# Shaping a minibinder against Haloplanus TrmB

The starting design was a helical minibinder of 78 residues, set against a largely helical surface of the sugar-specific transcriptional regulator TrmB from Haloplanus. All structures and outcomes described here came from computation, and none from experiment.

Target sequence, possibly one domain of the protein: MPETQTIRGRPPTSFDVPNELTASESKLVYLFVAVSDGATVDDLHASLDMSKLTLFPVLETLSERGLVDHVDGEYVPASAS

Starting binder: PSVEDARRLVRAGKEHPKAFIRVRDKLADPDASVEELREAVEEFLDLAPISEEGREDLREAGPRMAAHFIVGLYRRNN

The binder's fifth helix laid Met65, His68, Phe69 and Leu73 across a hydrophobic patch formed by target Leu28, Leu31, Phe32, Val35, Leu48 and Met50. On either side, binder Arg64 and Arg76 made salt bridges to target Asp49 and Asp43. The fourth helix met target Ser24, Lys27 and Leu28, while the N-terminal region rested on target Leu28, Leu31 and Val35.

Each variant was made by mutating the best binder so far, the incumbent, and was compared with it.

## The periphery and the N-terminus

The first mutation was Asp25 to Glu, at a position in the binder's second helix with no stable target contact. It appeared inconsequential for predicted binding, and the starting design stayed. Glu was equally out of contact, so lengthening the acid presumably changed nothing the target could sense.

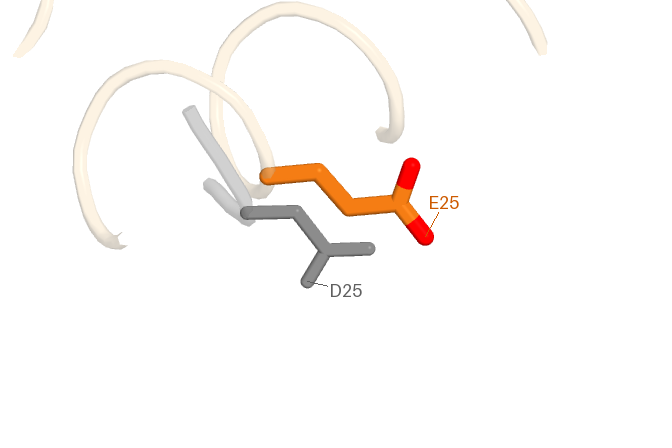
Binder Asp25 to Glu, with the old side chain gray and the new one orange; target residues, blue in the close-ups, are too distant to appear here. In every panel, a dashed line is a polar contact in that particular model; the description keeps to bonds found in a majority of the models.

Arg7 to Lys altered a first-helix residue that also lacked a steady partner. The binder was predicted to engage the target as before, and the mutation was not kept. Lys preserved the charge and found no steady partner either, although binder Arg76 gained a salt bridge to target Glu74.

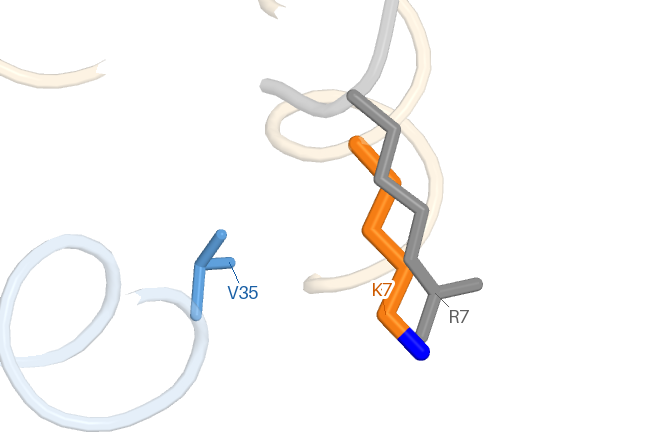
Binder Arg7 to Lys, beside target Val35.

Glu60 to Leu replaced a fourth-helix residue that hydrogen-bonded to target Ser24. The computed outcome was no change, so Glu remained. Leu only grazed the serine, which suggested that this hydrogen bond was worth little, as is common where water competes for polar groups.

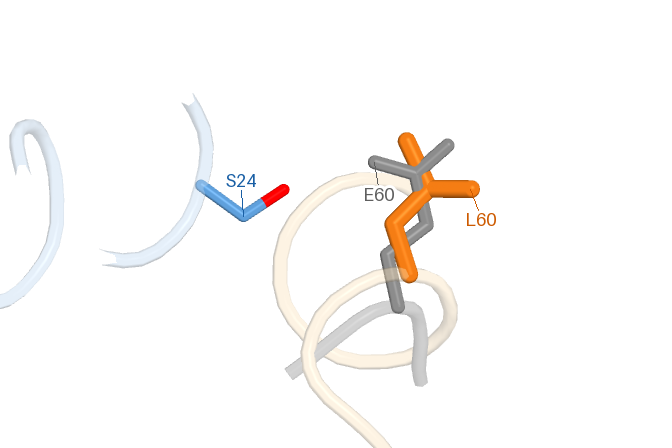
Binder Glu60 to Leu, beside target Ser24.

Pro1 to Met changed the N-terminal residue, which lay against target Leu28 and Leu31. Versus the incumbent, this variant was predicted to bind better, and it took over. Met touched only target Leu31. Elsewhere, binder Glu53 and Arg76 formed salt bridges with target Lys27 and Glu74, while binder Ala6 left target Val35. A flexible hydrophobic terminus may have let the binder settle differently, but the local contacts alone did not explain the gain.

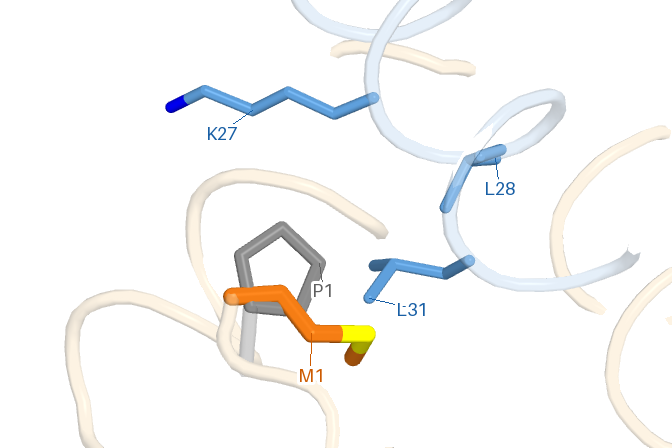
Binder Pro1 to Met, with target Lys27, Leu28 and Leu31.

## The hydrophobic patch and its borders

The next variant combined Val10 to Ala, Arg64 to Ala, Met65 to Tyr and Phe69 to Arg. Val10 had brushed target Val35, and Arg64 had paired with target Asp49. Met65 had packed against target Glu25, Leu28 and Met50, and Phe69 against target Leu28, Leu31, Phe32 and Leu48. Predicted binding was far worse than the incumbent's, and the set was discarded. The binder could not be placed reliably. Putting a charge amid hydrophobic residues at position 69 was a plausible cause, though it was not tested alone.

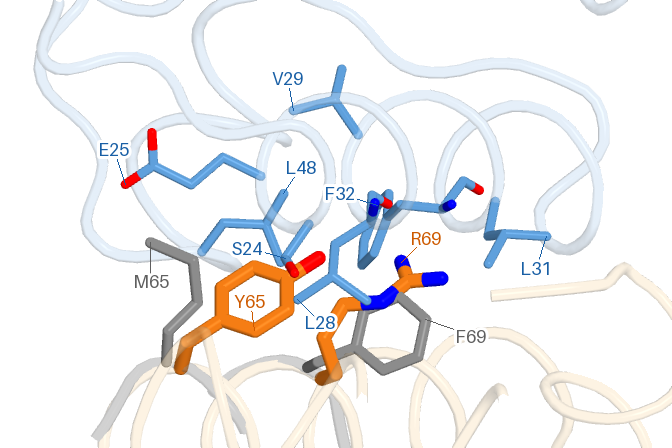
Binder Met65 to Tyr and Phe69 to Arg, overlaid on the earlier design's pose near target Glu25, Leu28, Leu31, Phe32 and Leu48.

Ala61 to Leu, Arg64 to Lys, Met65 to Val and Phe69 to Tyr revisited three of those sites and added a fourth-helix alanine that lightly touched target Ser24 and Leu28. Together they made the binder far inferior in predicted binding and were dropped. Leu61 pressed on target Leu28, which binder Leu58 no longer reached. Lys64 lost the salt bridge, and Val65 merely grazed target Leu48. Tyr69 hydrogen-bonded to the backbone of target Leu28 but lost target Leu31. The new bond apparently could not offset the disturbed packing.

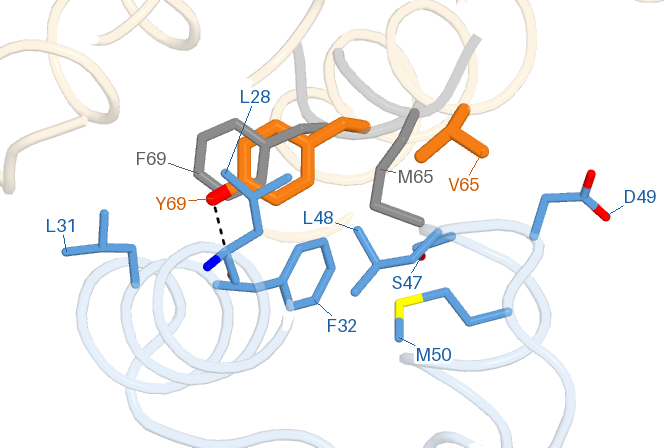
Binder Phe69 to Tyr and Met65 to Val, with target Leu28, Leu31, Phe32, Leu48 and Met50.

Glu60 to Arg, His68 to Phe, Phe69 to Arg and Leu73 to Val came next. Besides the contacts of Glu60 and Phe69, these involved His68, against target Leu48 and Asp49, and Leu73, against target Phe32 and Val35. The combination appeared highly unfavorable to predicted binding and was rejected. Again no dependable binding geometry emerged. Arg69 was common to both such cases, which strengthened the suspicion against it without proving it.

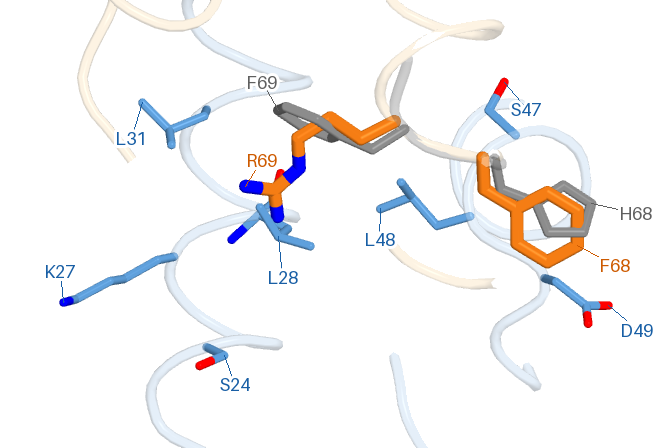
Binder His68 to Phe and Phe69 to Arg, overlaid on the earlier design's pose near target Leu28, Leu31, Leu48 and Asp49.

Another variant joined Glu53 to Gln, Leu58 to Met and Glu60 to Asp with Phe69 to Tyr. The first three residues had engaged target Lys27, Leu28 and Ser24, respectively, while Phe69 filled the central patch. This binder was expected to engage the target much less readily and was set aside. All three fourth-helix contacts dwindled to light touches, binder Asp57 stopped packing against target Lys27, and Tyr69 again missed target Leu31. A loosened fourth helix, a hydroxyl in a nonpolar site, or both could have been responsible.

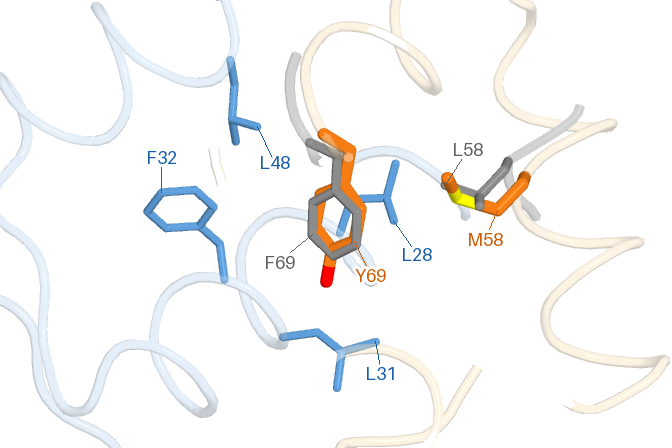
Binder Phe69 to Tyr and Leu58 to Met, with target Leu28, Leu31, Phe32 and Leu48.

Leu73 to Met changed only the residue covering target Phe32 and Val35. The modelled outcome was essentially no change, and Leu stayed. Met covered the same residues, although binder Phe69 lost touch with target Phe32. The site seemed to accept either hydrophobic chain of this size.

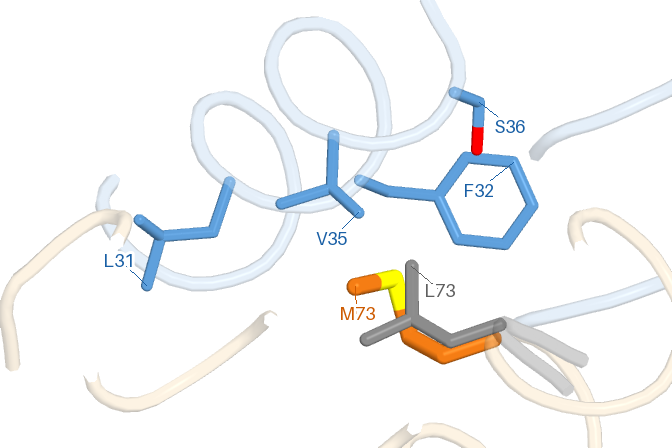
Binder Leu73 to Met, with target Leu31, Phe32, Val35 and Ser36.

Arg7 to Lys, Glu60 to Asp, His68 to Lys and Arg76 to Lys were then combined. In the incumbent, Arg7 rested on target Val35, Glu60 bonded to target Ser24, and His68 covered target Leu48 and Asp49. Arg76 packed against target Phe32 and Ser36, hydrogen-bonded to the backbone of target Gly38 and paired with target Asp43 and Glu74. Versus the incumbent, the variant was predicted to bind worse and was not retained. Lys7 kept its contact, but Asp60 lost the hydrogen bond, Lys68 lost target Leu48, and Lys76 lost target Gly38 and Glu74. Binder Met65 also left target Met50. Several small losses may have added up.

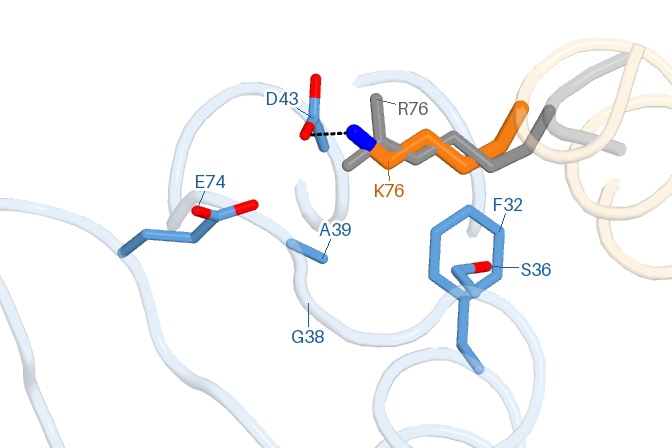
Binder Arg76 to Lys, with target Phe32, Ser36, Gly38, Asp43 and Glu74.

Met65 to Leu altered the residue lying against target Glu25, Leu28 and Met50. Predicted binding was better than the incumbent's, and the mutation was carried forward. Leu kept the same partners, while binder Arg76 lost its bridge to target Glu74. The contacts offered no clear explanation, but leucine is less flexible than methionine and may have filled the site at a lower entropic cost.

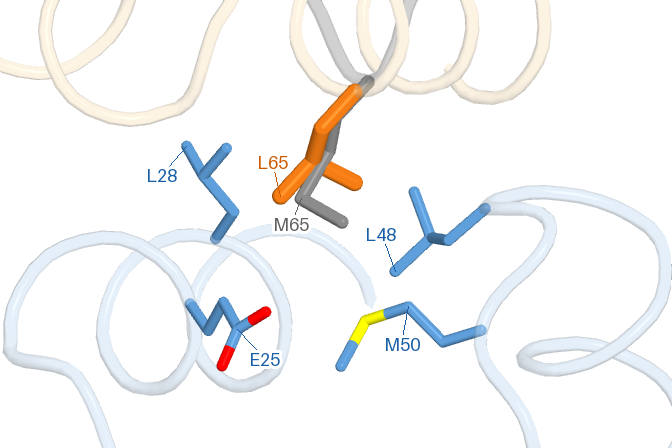
Binder Met65 to Leu, with target Glu25, Leu28, Leu48 and Met50.

## The flanking helices and the ends of the fifth helix

Glu53 to Pro, Glu60 to Val, Ala61 to Leu and Leu73 to Met were made together. Glu53 by now only brushed target Lys27, Glu60 bonded to target Ser24, Ala61 grazed target Ser24 and Leu28, and Leu73 covered target Phe32 and Val35. The set left the binder far inferior in computed binding and was abandoned. Pro53 and Val60 had no stable contacts, while Met73 kept those of leucine. Leu61 pressed on target Ser24 and Leu28 as binder Asp57 lost its packing on target Lys27 and binder Leu58 and Leu65 left target Leu28. Crowding at position 61 was one possibility, and helix distortion by proline another.

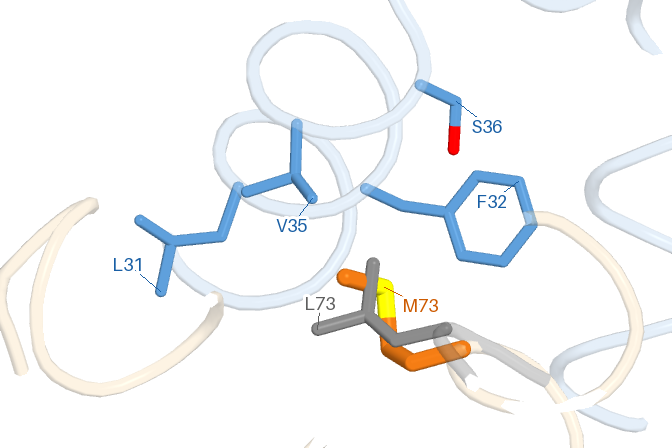
Binder Leu73 to Met, one of this variant's mutations, with target Leu31, Phe32, Val35 and Ser36.

Val3 to Met lengthened a first-helix residue that lay against target Leu31. It appeared inconsequential for predicted binding, so Val remained. Met reached further, adding target Ala34 and Val35, but binder Arg7 lost target Val35. One contact may simply have replaced another.

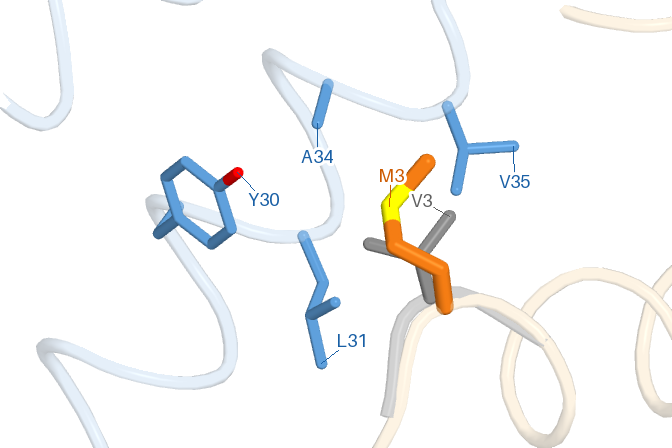
Binder Val3 to Met, with target Tyr30, Leu31, Ala34 and Val35.

Ala61 to Leu was next made alone, at the site just touching target Ser24 and Leu28. The binder was predicted to engage the target far less readily, and Ala stayed. Leu packed against target Ser24, Glu25 and Leu28, while binder Asp57 lost its packing on target Lys27. The larger chain probably acted as a wedge where the helices approached closely, which could also account for much of the loss in earlier variants containing it.

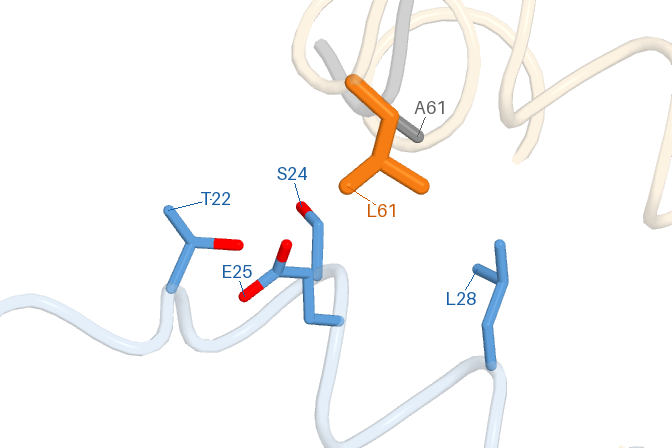
Binder Ala61 to Leu, with target Thr22, Ser24, Glu25 and Leu28.

Asn77 to Phe changed a residue near the end of the fifth helix that skimmed target Val35 and Ser36. The predicted outcome was a loss, and it was not adopted. Phe packed against both, but the first helix rearranged its contacts: binder Val3 and Ala6 met target Val35, Val3 left target Leu31, and binder Arg7 left target Val35. The hydrogen bond from binder Glu60 also disappeared. The ring seemed to gain its place at its neighbors' expense.

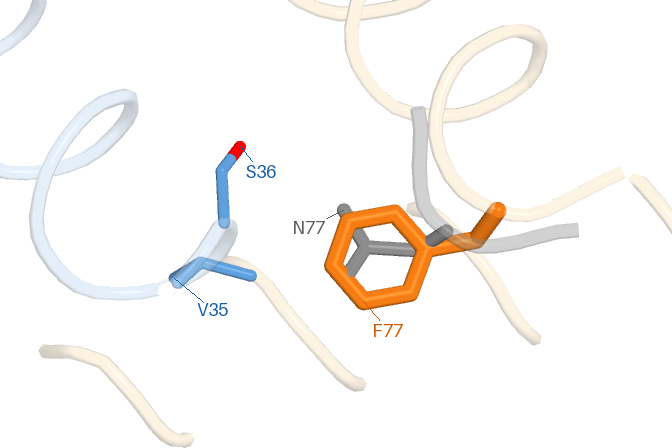
Binder Asn77 to Phe, with target Val35 and Ser36.

Asn77 to Tyr put a different ring at the same lightly touching position. Versus the incumbent, it was predicted to bind far worse, so Asn remained. Tyr packed only against target Val35, and binder Val3 and Arg7 again lost their partners. Both results suggested that aromatic bulk fitted poorly here, though the contacts did not explain why Tyr cost more.

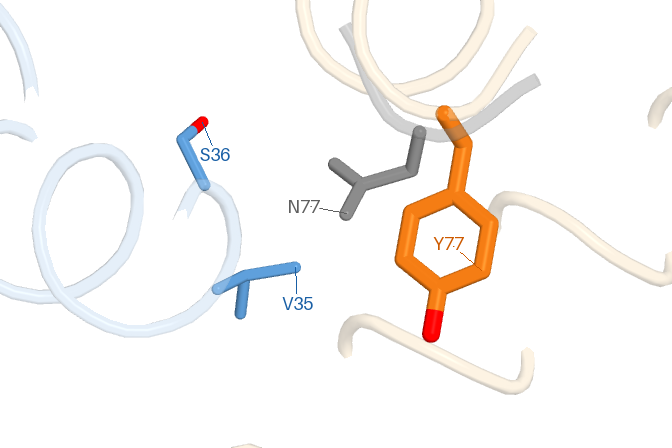
Binder Asn77 to Tyr, with target Val35 and Ser36.

A further variant combined Met1 to Val, Leu58 to Phe, Ala61 to Leu and Leu73 to Lys. Met1 had touched target Leu31, Leu58 target Leu28, Ala61 (lightly) target Ser24 and Leu28, and Leu73 target Phe32 and Val35. Modelled binding was far worse than the incumbent's, and none was kept. Val1 held its contact, but Phe58 only brushed target Leu31, and Lys73 barely reached its hydrophobic neighbors. Leu61 again pressed on target Ser24 and Leu28, while binder Asp57, Glu60 and Leu65 lost contacts. Leu61 alone might have sufficed, so the cost of the others stayed uncertain.

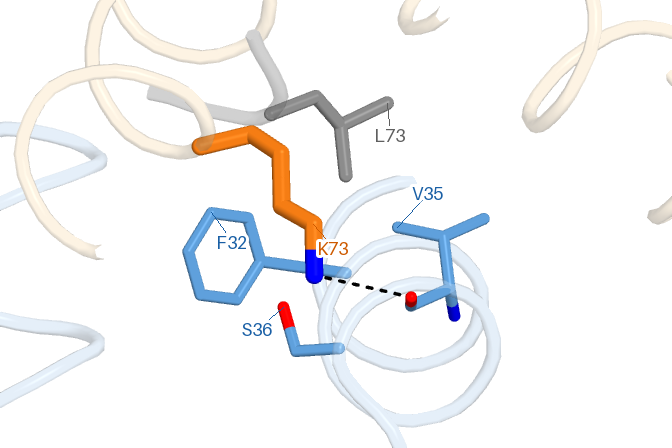
Binder Leu73 to Lys, with target Phe32, Val35 and Ser36.

Leu65 to Arg introduced a charge at the site facing target Glu25, Leu28 and Met50. It made the binder inferior in predicted binding, and Leu stayed. Arg formed a salt bridge with target Glu25 and still touched target Leu28, but lost target Met50. Binder Leu58, Glu60 and Phe69 also shed contacts. The ion pair was apparently a poor trade for compact hydrophobic packing.

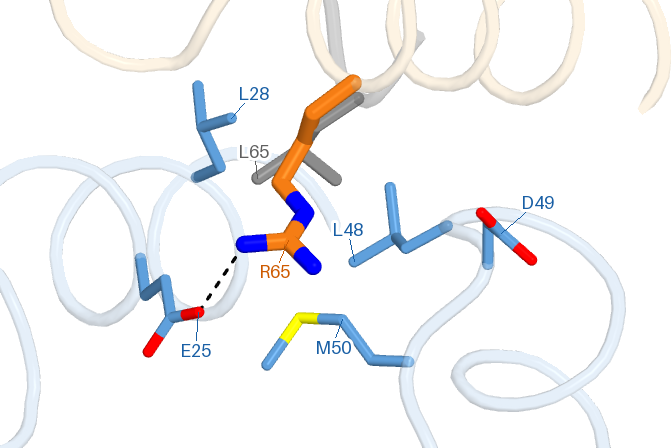
Binder Leu65 to Arg, with target Glu25, Leu28, Leu48, Asp49 and Met50.

Val34 to Leu and Leu45 to Ala in the third helix were combined with Pro49 to Gly in a loop and Arg76 to Phe. Only Arg76 had steady contacts, packing against target Phe32 and Ser36 and making polar bonds to target Gly38 and Asp43. The combination appeared favorable to predicted binding and became the incumbent. Phe76 packed against target Phe32, Ser36 and Asp43, and binder Asn77 settled onto target Ser36, while binder Val3, Leu58 and Glu60 lost contacts. The ring may have extended the hydrophobic interface. The other three positions still lay away from the target, but they could have adjusted the fold, so no single mutation could be credited.

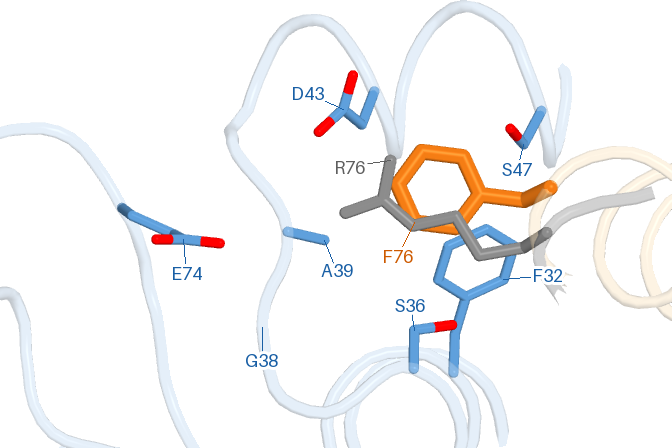
Binder Arg76 to Phe, with target Phe32, Ser36, Gly38 and Asp43.

## What the target asked of a binder

That variant was the best overall, with a confidently modelled interface and far better predicted binding than the start. It carried Pro1 to Met, Val34 to Leu, Leu45 to Ala, Pro49 to Gly, Met65 to Leu and Arg76 to Phe.

Final binder: MSVEDARRLVRAGKEHPKAFIRVRDKLADPDASLEELREAVEEFADLAGISEEGREDLREAGPRLAAHFIVGLYRFNN

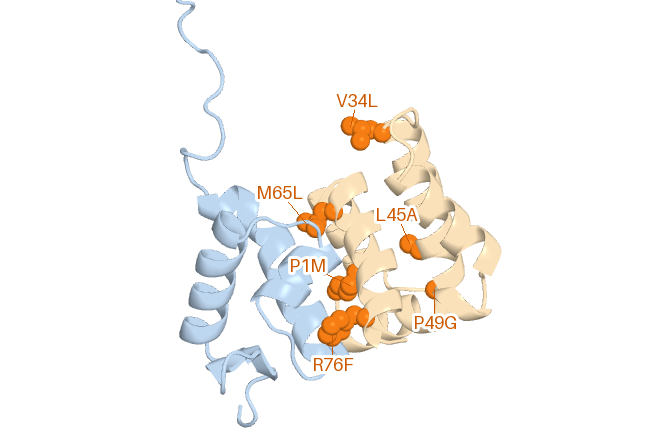
The final complex, with the target pale blue, the binder pale orange and side chains that differ from the start as orange spheres.

The predictions favored a mostly hydrophobic fifth helix: Leu65 against target Leu28 and Met50, Phe69 amid target Leu28, Leu31, Phe32 and Leu48, and Leu or Met at position 73 over target Phe32 and Val35. Phe76, beside target Phe32, belonged to the best combination. Around this core, binder Met1 covered target Leu31, Arg7 rested on target Val35, Asp57 paired with target Lys27, His68 covered target Leu48 and Asp49, and Asn77 hydrogen-bonded to target Ser36.

The predictions also favored keeping binder position 61 small, and avoiding aromatic rings at 77 and Arg at 65. Arg or Tyr at 69 and Lys at 73 were suspect, though seen only alongside other mutations. The hydrogen bond to target Ser24 seemed dispensable, and added contacts were no guarantee of better predicted binding when they disturbed the packing around them.